The target is a bacterial Holliday junction resolvase.

Target sequence: MVRAFTVPGEPKGKGRPRFNPMNPAAHPRTPEATLVYENLIGWEYRRQCKGGFPEKVPVRMQIKAYYTIPASASKKRKQMMANGEERPTKKPDIDNVVKVYADALNHLAYHDDSQVVSITCEKYYSEEPRVEVILSDTEEEL

Starting binder sequence: QEISPEDVYDKIIEFFYKMLSGEIDAKKEAEYILSLLSKNEEEFKKFFKELGQSLEEVIAFFKMFL

Structure prediction before any mutation:
């Protein structure tokens, strides 16, 4: 089984708590940007995919994150970015992108994120920033 | 019956994109979405159920912004 979906827009990553450690009055009513993005991922998954993988089934996840080409870059540099010769070395970090997607799909695409036995993630530039995700239960590449 | 369930779903997704950009009056947008959902709850309940969602949970989520 293969399930694939795309989230339009600049890739975002799992936010980190960079808050005052001495503040017990956290903001329980204000959704964090990470929570908002995780919800968006879930809504896009439901729109583009049907159901999820059964409990205890090993799942493979492939992520391609397409970052915005800076408008200020030279024409030559923009071409190198668009054709994959220059890869993004900016935030969000690849591990944070993986984490926000894995967490957002938990209890949705799979019952438990422990089912995810293989993850690949690549950073690219694109004129159409987005994140492409492919999930499968096979040992072979899609 | 001027707005399809698919159009309302698109509005909900736009809500999250606007939240991420910070260009949103969340209360006003949530009120609008809730008003759309209320106009034909039976149809929306069937639509969201086919997507694996509970209309009641969707309504409860947007009510958080009121």
């Amino acid at each position: 089984m293969v399930r694939a979906f795309t989230v339009p827009g600049e890739p975002k990553g799992k936010g980190r708590p960079r808050f005052n450690p001495m503040n017990p009055a956290a903001h329980p009513r204000t959704p964090e940007a990470t929570l908002v993005y995780e919800n968006l991922i879930g809504w896009e998954y439901r729109r583009q995919c049907k159901g999820g993988f059964p409990e205890k089934v090993p799942v493979r996840m492939q992520i391609k994150a397409y970052y915005t080409i800076p408008a200020s870059a030279s024409k030559k540099r923009k071409q190198m970015m668009a054709n994959g010769e220059e890869r993004p070395t900016k935030k969000p970090d690849i591990d944070n992108v993986v984490k926000v997607y894995a967490d957002a799909l938990n209890h949705l695409a799979y019952h438990d994120d422990s089912q995810v036995v293989s993850i690949t993630c690549e950073k690219y530039y694109s004129e159409e920033p987005r994140v492409e995700v492919i999930l499968s239960d096979t040992e072979e590449e899609l | 019956q001027e707005i399809s369930p698919e159009d309302v779903y698109d509005k909900i997704i736009e809500f999250f994109y606007k939240m991420l950009s910070g260009e949103i009056d969340a209360k006003k947008e949530a009120e609008y979405i809730l008003s759309l959902l209320s106009k034909n709850e039976e149809e929306f309940k069937k639509f969201f159920k086919e997507l694996g969602q509970s209309l009641e949970e969707v309504i409860a989520f947007f009510k958080m912004f009121l």

All structures and effects on binding described here are a model's predictions, presumably reasonable estimates, and none has been measured.

The first step makes the edit M64L in the binder's fourth helix, and predicted binding is essentially unchanged. Met64 has no consistent contact with the target, and the leucine only grazes the target's Arg29. Exchanging one hydrophobic side chain for another at the margin of the interface seems to matter little, so the starting design remains the incumbent.

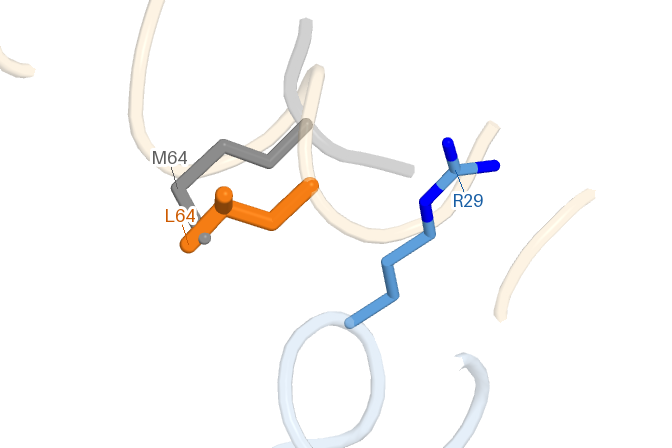
M64L beside the target's Arg29, with the old side chain in gray, the new one in orange and the target's residues in blue. Each close-up shows one of several predicted models, with close polar atoms joined by dashes; only those that persist from model to model count as bonds in the text.

Step 2 combines Y17K and L20Y in the first helix, and predicted affinity falls sharply. In the incumbent, Tyr17 lies against the target's Pro8 and Leu40 and hydrogen-bonds to Glu44 and the Pro8 backbone, while Leu20 nestles among the target's Lys12, Val36 and Tyr37. The variant cannot be placed reliably, so its contacts are unknown. Losing the ring at 17 or crowding the site at 20 could be responsible, and both edits are dropped.

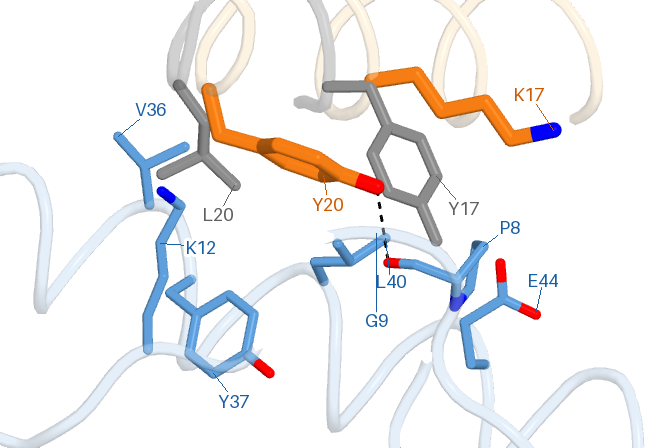
L20Y and Y17K with the target's Pro8, Lys12, Val36, Tyr37, Leu40 and Glu44.

Step 3 pairs Y17K with F48W, in the third helix, and comes out behind in the prediction. Lys17 still reaches the target's Pro8 but gives up the Leu40 contact and the tyrosine's hydrogen bonds, and despite its charge it forms no salt bridge with Glu44. Trp48 meets the target's Trp43 as Phe48 did. The contacts point toward position 17, although the edits are not tested separately. The incumbent stands.

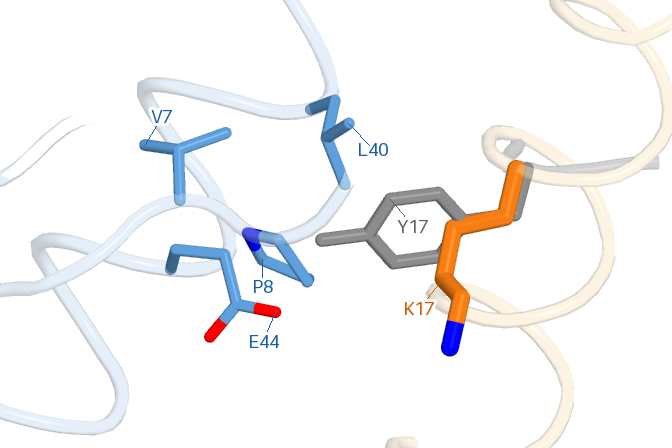
Y17K with the target's Val7, Pro8, Leu40 and Glu44.

With F16Q and L20M in step 4, predicted binding is much weaker. The binder's Phe16 normally covers a largely hydrophobic stretch of target helix formed by Val36, Asn39, Leu40 and Trp43, with Leu20 one turn along. A polar glutamine may suit that surface poorly, but the model finds no dependable placement from which to judge either edit. Neither is kept.

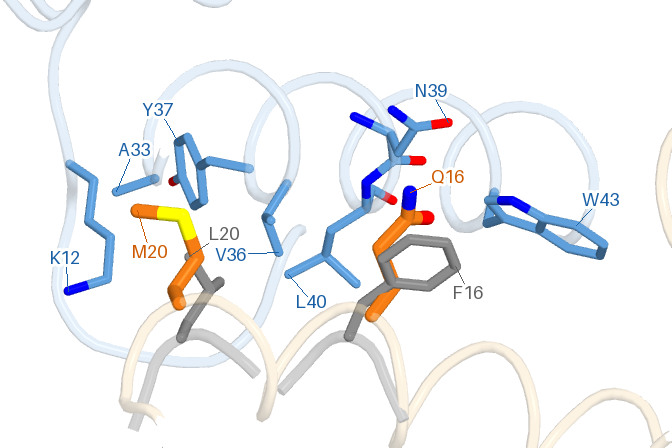
F16Q and L20M, with the variant laid onto the earlier design's pose, near the target's Lys12, Val36, Tyr37, Asn39, Leu40 and Trp43.

Step 5 introduces Y9F and F16E, both in the first helix, and predicted binding is reduced. Phe9 stays against the target's Trp43 and Arg47 but lacks the hydroxyl that bonded to the Trp43 backbone. Glu16 hydrogen-bonds to Asn39, Trp43 and the Leu40 backbone, yet leaves Val36, and the binder's Ile12 and Ile13 lose contact with Trp43. The new bonds probably do not repay the cost of putting a charge on a hydrophobic surface. The pair is discarded.

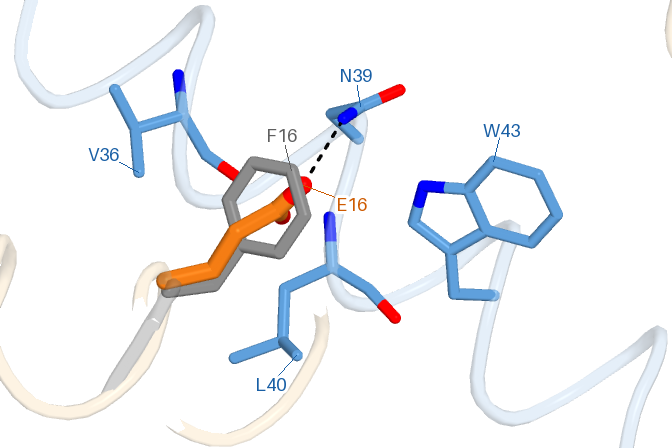
F16E with the target's Val36, Asn39, Leu40 and Trp43.

Step 6 tries Y9F with F16M and comes out ahead in the prediction. Phe9 behaves as in the previous step, while Met16 lies along the target's Val36, Asn39 and Leu40. Elsewhere, the binder's Met64 reaches Pro31, and Gln53 and the Leu51 backbone hydrogen-bond to Arg46, as they also did in step 5. Since the two variants differ only at 16, methionine is favored over glutamate there, plausibly because it is nonpolar and adapts to the surface. How the gain over the starting design divides between the edits is unresolved. Both enter the new incumbent.

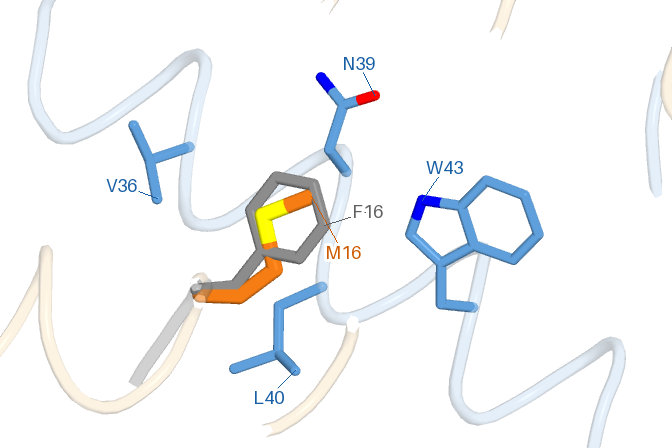
F16M with the target's Val36, Asn39, Leu40 and Trp43.

In step 7, I12R and M64F are predicted to destabilize the complex severely. The incumbent's Ile12 rests on the target's Trp43, and its Met64 on Pro31 and Leu35. Arginine brings a charge to a nonpolar contact and phenylalanine brings a rigid ring to the interface edge, but with no trustworthy model of the complex, neither can be singled out. The incumbent is retained.

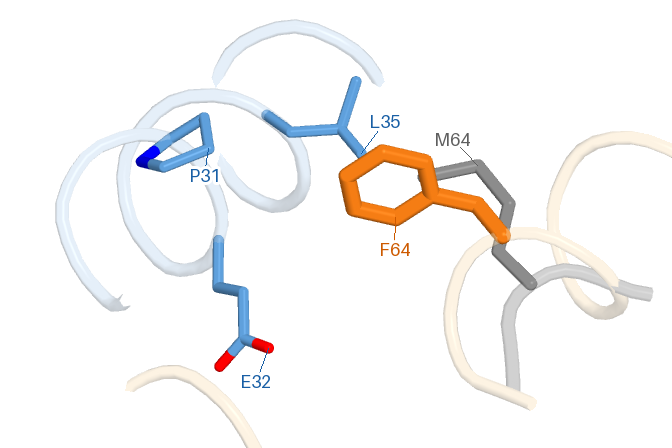
M64F with the target's Pro31, Glu32 and Leu35.

Step 8 makes the single edit F9W, and predicted affinity falls. The tryptophan touches the same target residues as Phe9, Trp43 and Arg47, while the binder's Gln53 loses its contact with Trp43. The larger ring apparently gains no new partner and may disturb the arrangement around Trp43. Phe9 stays.

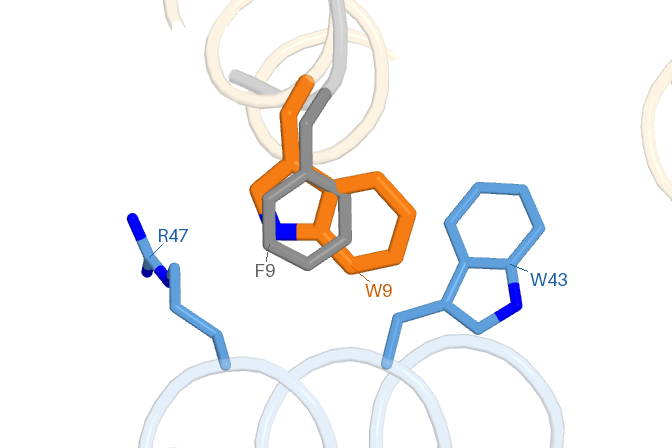
F9W with the target's Trp43 and Arg47.

L51R, in the third helix, is the edit of step 9 and leaves predicted binding about the same. Arg51 preserves the backbone hydrogen bond to the target's Arg46, which needs no particular side chain. It loses the leucine's close contact with Arg46, but the binder's Phe9 now touches that residue, perhaps in compensation. The edit is not carried forward.

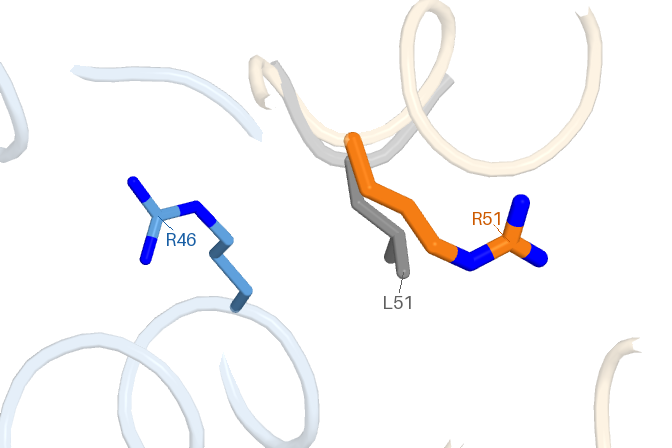
L51R with the target's Arg46.

Step 10 joins Q53H, in the loop after the third helix, with F65L near the binder's C-terminus, and the variant comes out far behind in the prediction. Like the glutamine, His53 touches the target's Trp43 and Arg46 and hydrogen-bonds to the latter. Leu65 remains against Pro31. The binder's Met19 gains a contact with Pro31 and Met16 loses one with Asn39, but such small shifts do not explain so large a drop. Both edits are set aside.

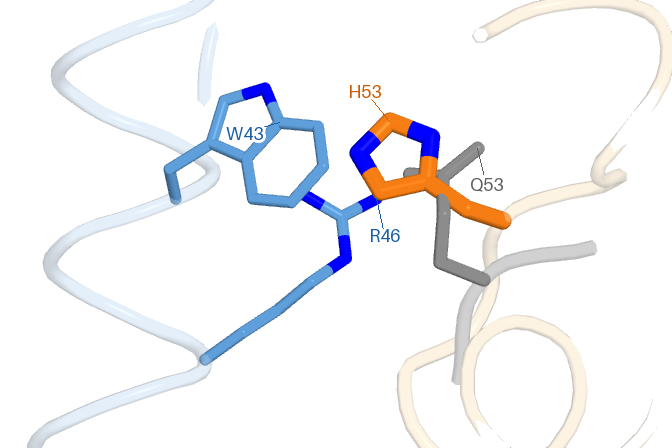
Q53H with the target's Trp43 and Arg46.

After Y17E and Q53R in step 11, predicted binding is weaker. Glu17 only brushes the target's Pro8 and Leu40 and lacks the tyrosine's hydrogen bond to Glu44. Arg53 still lies against Trp43 and Arg46, but replaces a hydrogen bond to Arg46 with a nearby positive charge. Several first-helix contacts also disappear, including that of the binder's Ile12 with Trp43. Lost packing and charge repulsion could each contribute, and the incumbent holds.

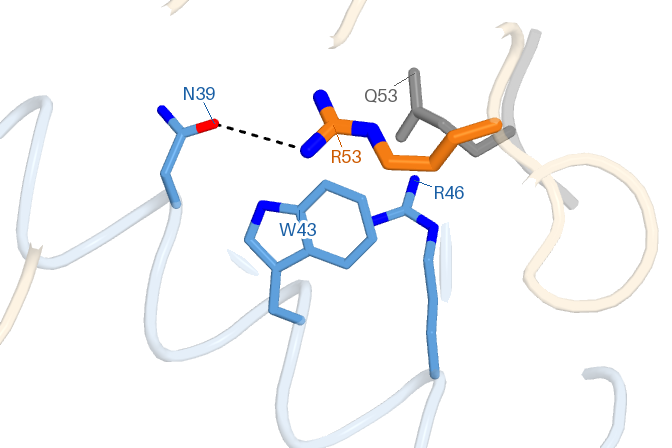
Q53R with the target's Asn39, Trp43 and Arg46.

Step 12 makes M19V alone, in the first helix, and predicted binding is improved. Met19 only skims the target's Val36, whereas the valine sits snugly against it, with no other change in contacts. A compact, branched side chain seems to fit this spot better than a long, flexible one. Val19 joins the incumbent.

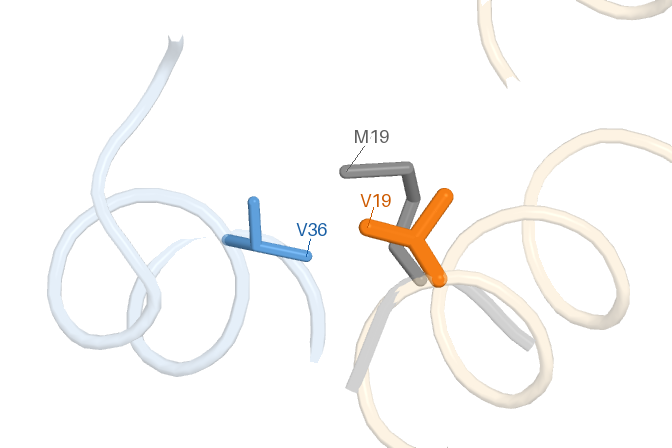
M19V with the target's Val36.

For L20Q and F65I, in step 13, predicted affinity falls steeply. Gln20 keeps the leucine's contacts with the target's Lys12, Val36 and Tyr37, and trades nonpolar contact with Ala33 for a hydrogen bond to its backbone. Ile65 touches Pro31 but does not reach Val36 as Phe65 did. Among other shifts, the binder's Phe48 leaves Trp43 and Met64 leaves Pro31. Thinner hydrophobic coverage around Ala33 and Val36 is a plausible cause, and neither edit is adopted.

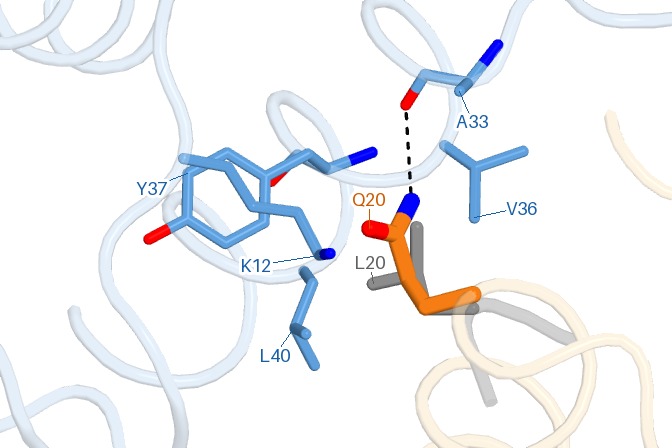
L20Q with the target's Lys12, Ala33, Val36, Tyr37 and Leu40.

Step 14 brings together F48Y and F61L, the latter in the fourth helix, and is predicted to destabilize the complex. Tyr48 does not maintain the phenylalanine's contact with the target's Trp43. Leu61 adds Leu35 and Trp43 to the Asn39 contact of Phe61, but the binder's Val58 loses Trp43 and Met16 loses Asn39. The rearrangement around Trp43 may cost more than the added contacts return. The incumbent keeps both phenylalanines.

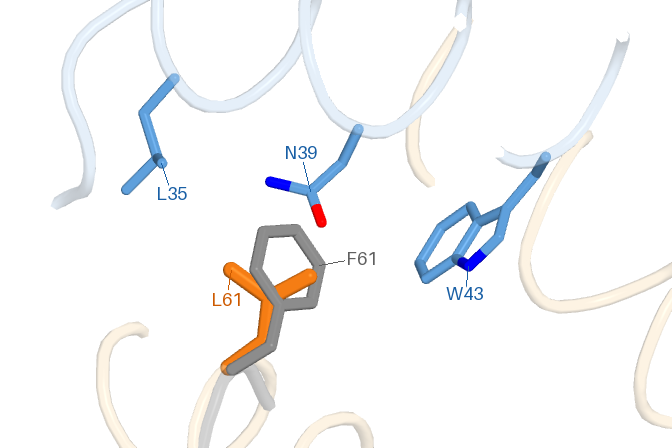
F61L with the target's Leu35, Asn39 and Trp43.

Step 15 removes just a hydroxyl with Y17F, and predicted binding is reduced. The ring still lies against the target's Pro8 and Leu40, but the hydrogen bond to Glu44 is gone, and the binder's Ile13 shifts from Arg47 to Leu40. This isolated edit suggests that the tyrosine's bond to Glu44 matters, consistent with the lysine and glutamate variants, which also fall behind. Tyr17 is kept.

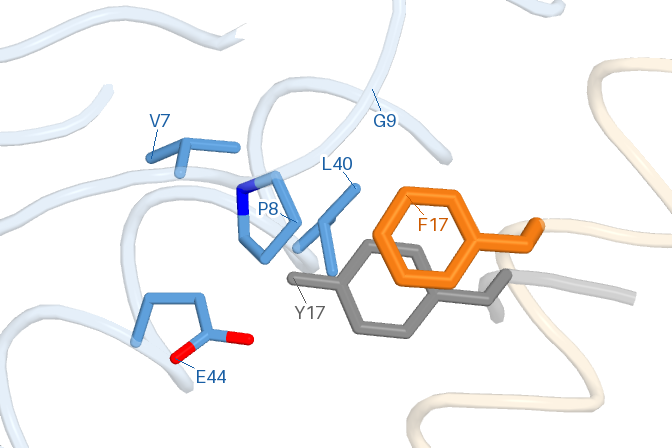
Y17F with the target's Val7, Pro8, Gly9, Leu40 and Glu44.

Step 16 shortens two first-helix side chains with I13T and L20V, and predicted binding is far weaker. Thr13 hydrogen-bonds to the target's Trp43 in place of the isoleucine's nonpolar contacts with Trp43 and Arg47. Val20 retains Lys12, Val36 and Tyr37 but falls short of Ala33, and the binder's Gln53 loses Trp43. Either edit may leave hydrophobic surface poorly covered, and both are dropped.

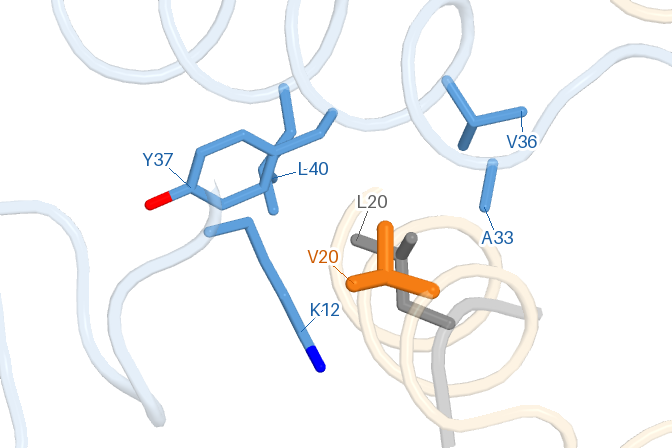
L20V with the target's Lys12, Ala33, Val36, Tyr37 and Leu40.

Step 17 applies L51M and Q53L, and predicted affinity rises. Met51 keeps the backbone hydrogen bond to the target's Arg46 and adds side-chain contact with it. Leu53 remains against Trp43 and Arg46 while giving up the glutamine's hydrogen bond, and the binder's Asp10 regains the salt bridge with Arg47 seen in the starting design. Nonpolar contact with the tryptophan ring and the arginine's hydrocarbon stem may be worth more than the lost bond, though neither edit can be credited alone. Both are carried forward.

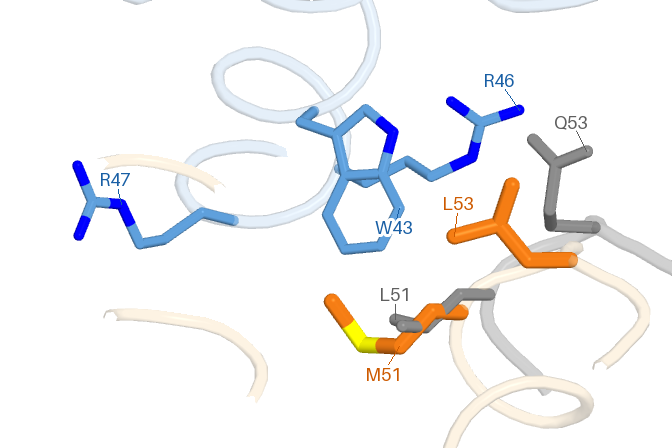
Q53L and L51M with the target's Trp43, Arg46 and Arg47.

This last incumbent is the best design overall. It carries Y9F, F16M, M19V, L51M and Q53L, has a confidently modelled interface, and comes out far ahead of the starting design in the prediction.

Final binder sequence: QEISPEDVFDKIIEFMYKVLSGEIDAKKEAEYILSLLSKNEEEFKKFFKEMGLSLEEVIAFFKMFL

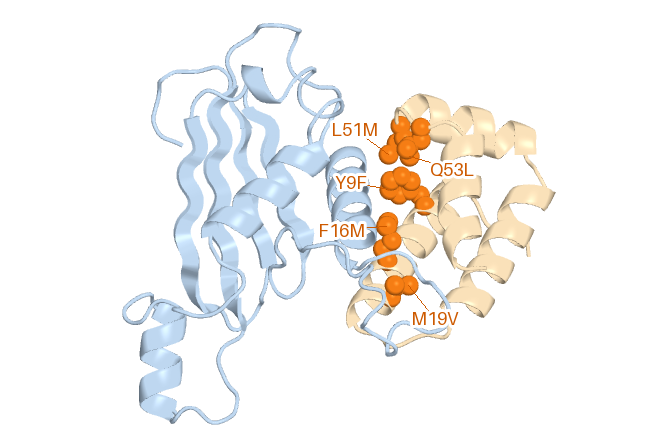
The whole final complex, with the target in pale blue, the binder in pale orange and the side chains that differ from the start as orange spheres.

The predictions favor a binder that covers the target's helix from Ala33 to Arg47 with well-fitted hydrophobic side chains. The target's Trp43 is the hub, surrounded by the binder's Phe9, Ile12, Ile13, Met16, Phe48, Leu53 and Val58. Around the target's Val36, the favored residues are a flexible methionine at 16, a compact valine at 19, leucine at 20 and phenylalanine at 65. Every variant that replaces Leu20 or Phe65 falls far behind, though always with a second edit present. The binder's Met51 and Leu53 give nonpolar cover to Arg46, and Phe61 and Met64 extend the interface over Asn39, Leu35 and Pro31.

Polar contacts are favored at a few specific places: the binder's Tyr17, which supplies both a ring for Pro8 and Leu40 and a hydroxyl for Glu44, the Asp10 salt bridge with Arg47, and the backbone bond from position 51 to Arg46. The predictions argue against enlarging position 9 to tryptophan or removing the hydroxyl at 17. On the less direct evidence of paired edits, they also disfavor a positive charge at 53 and polar or charged residues at 12, 13, 16 and 20, even where these form new hydrogen bonds.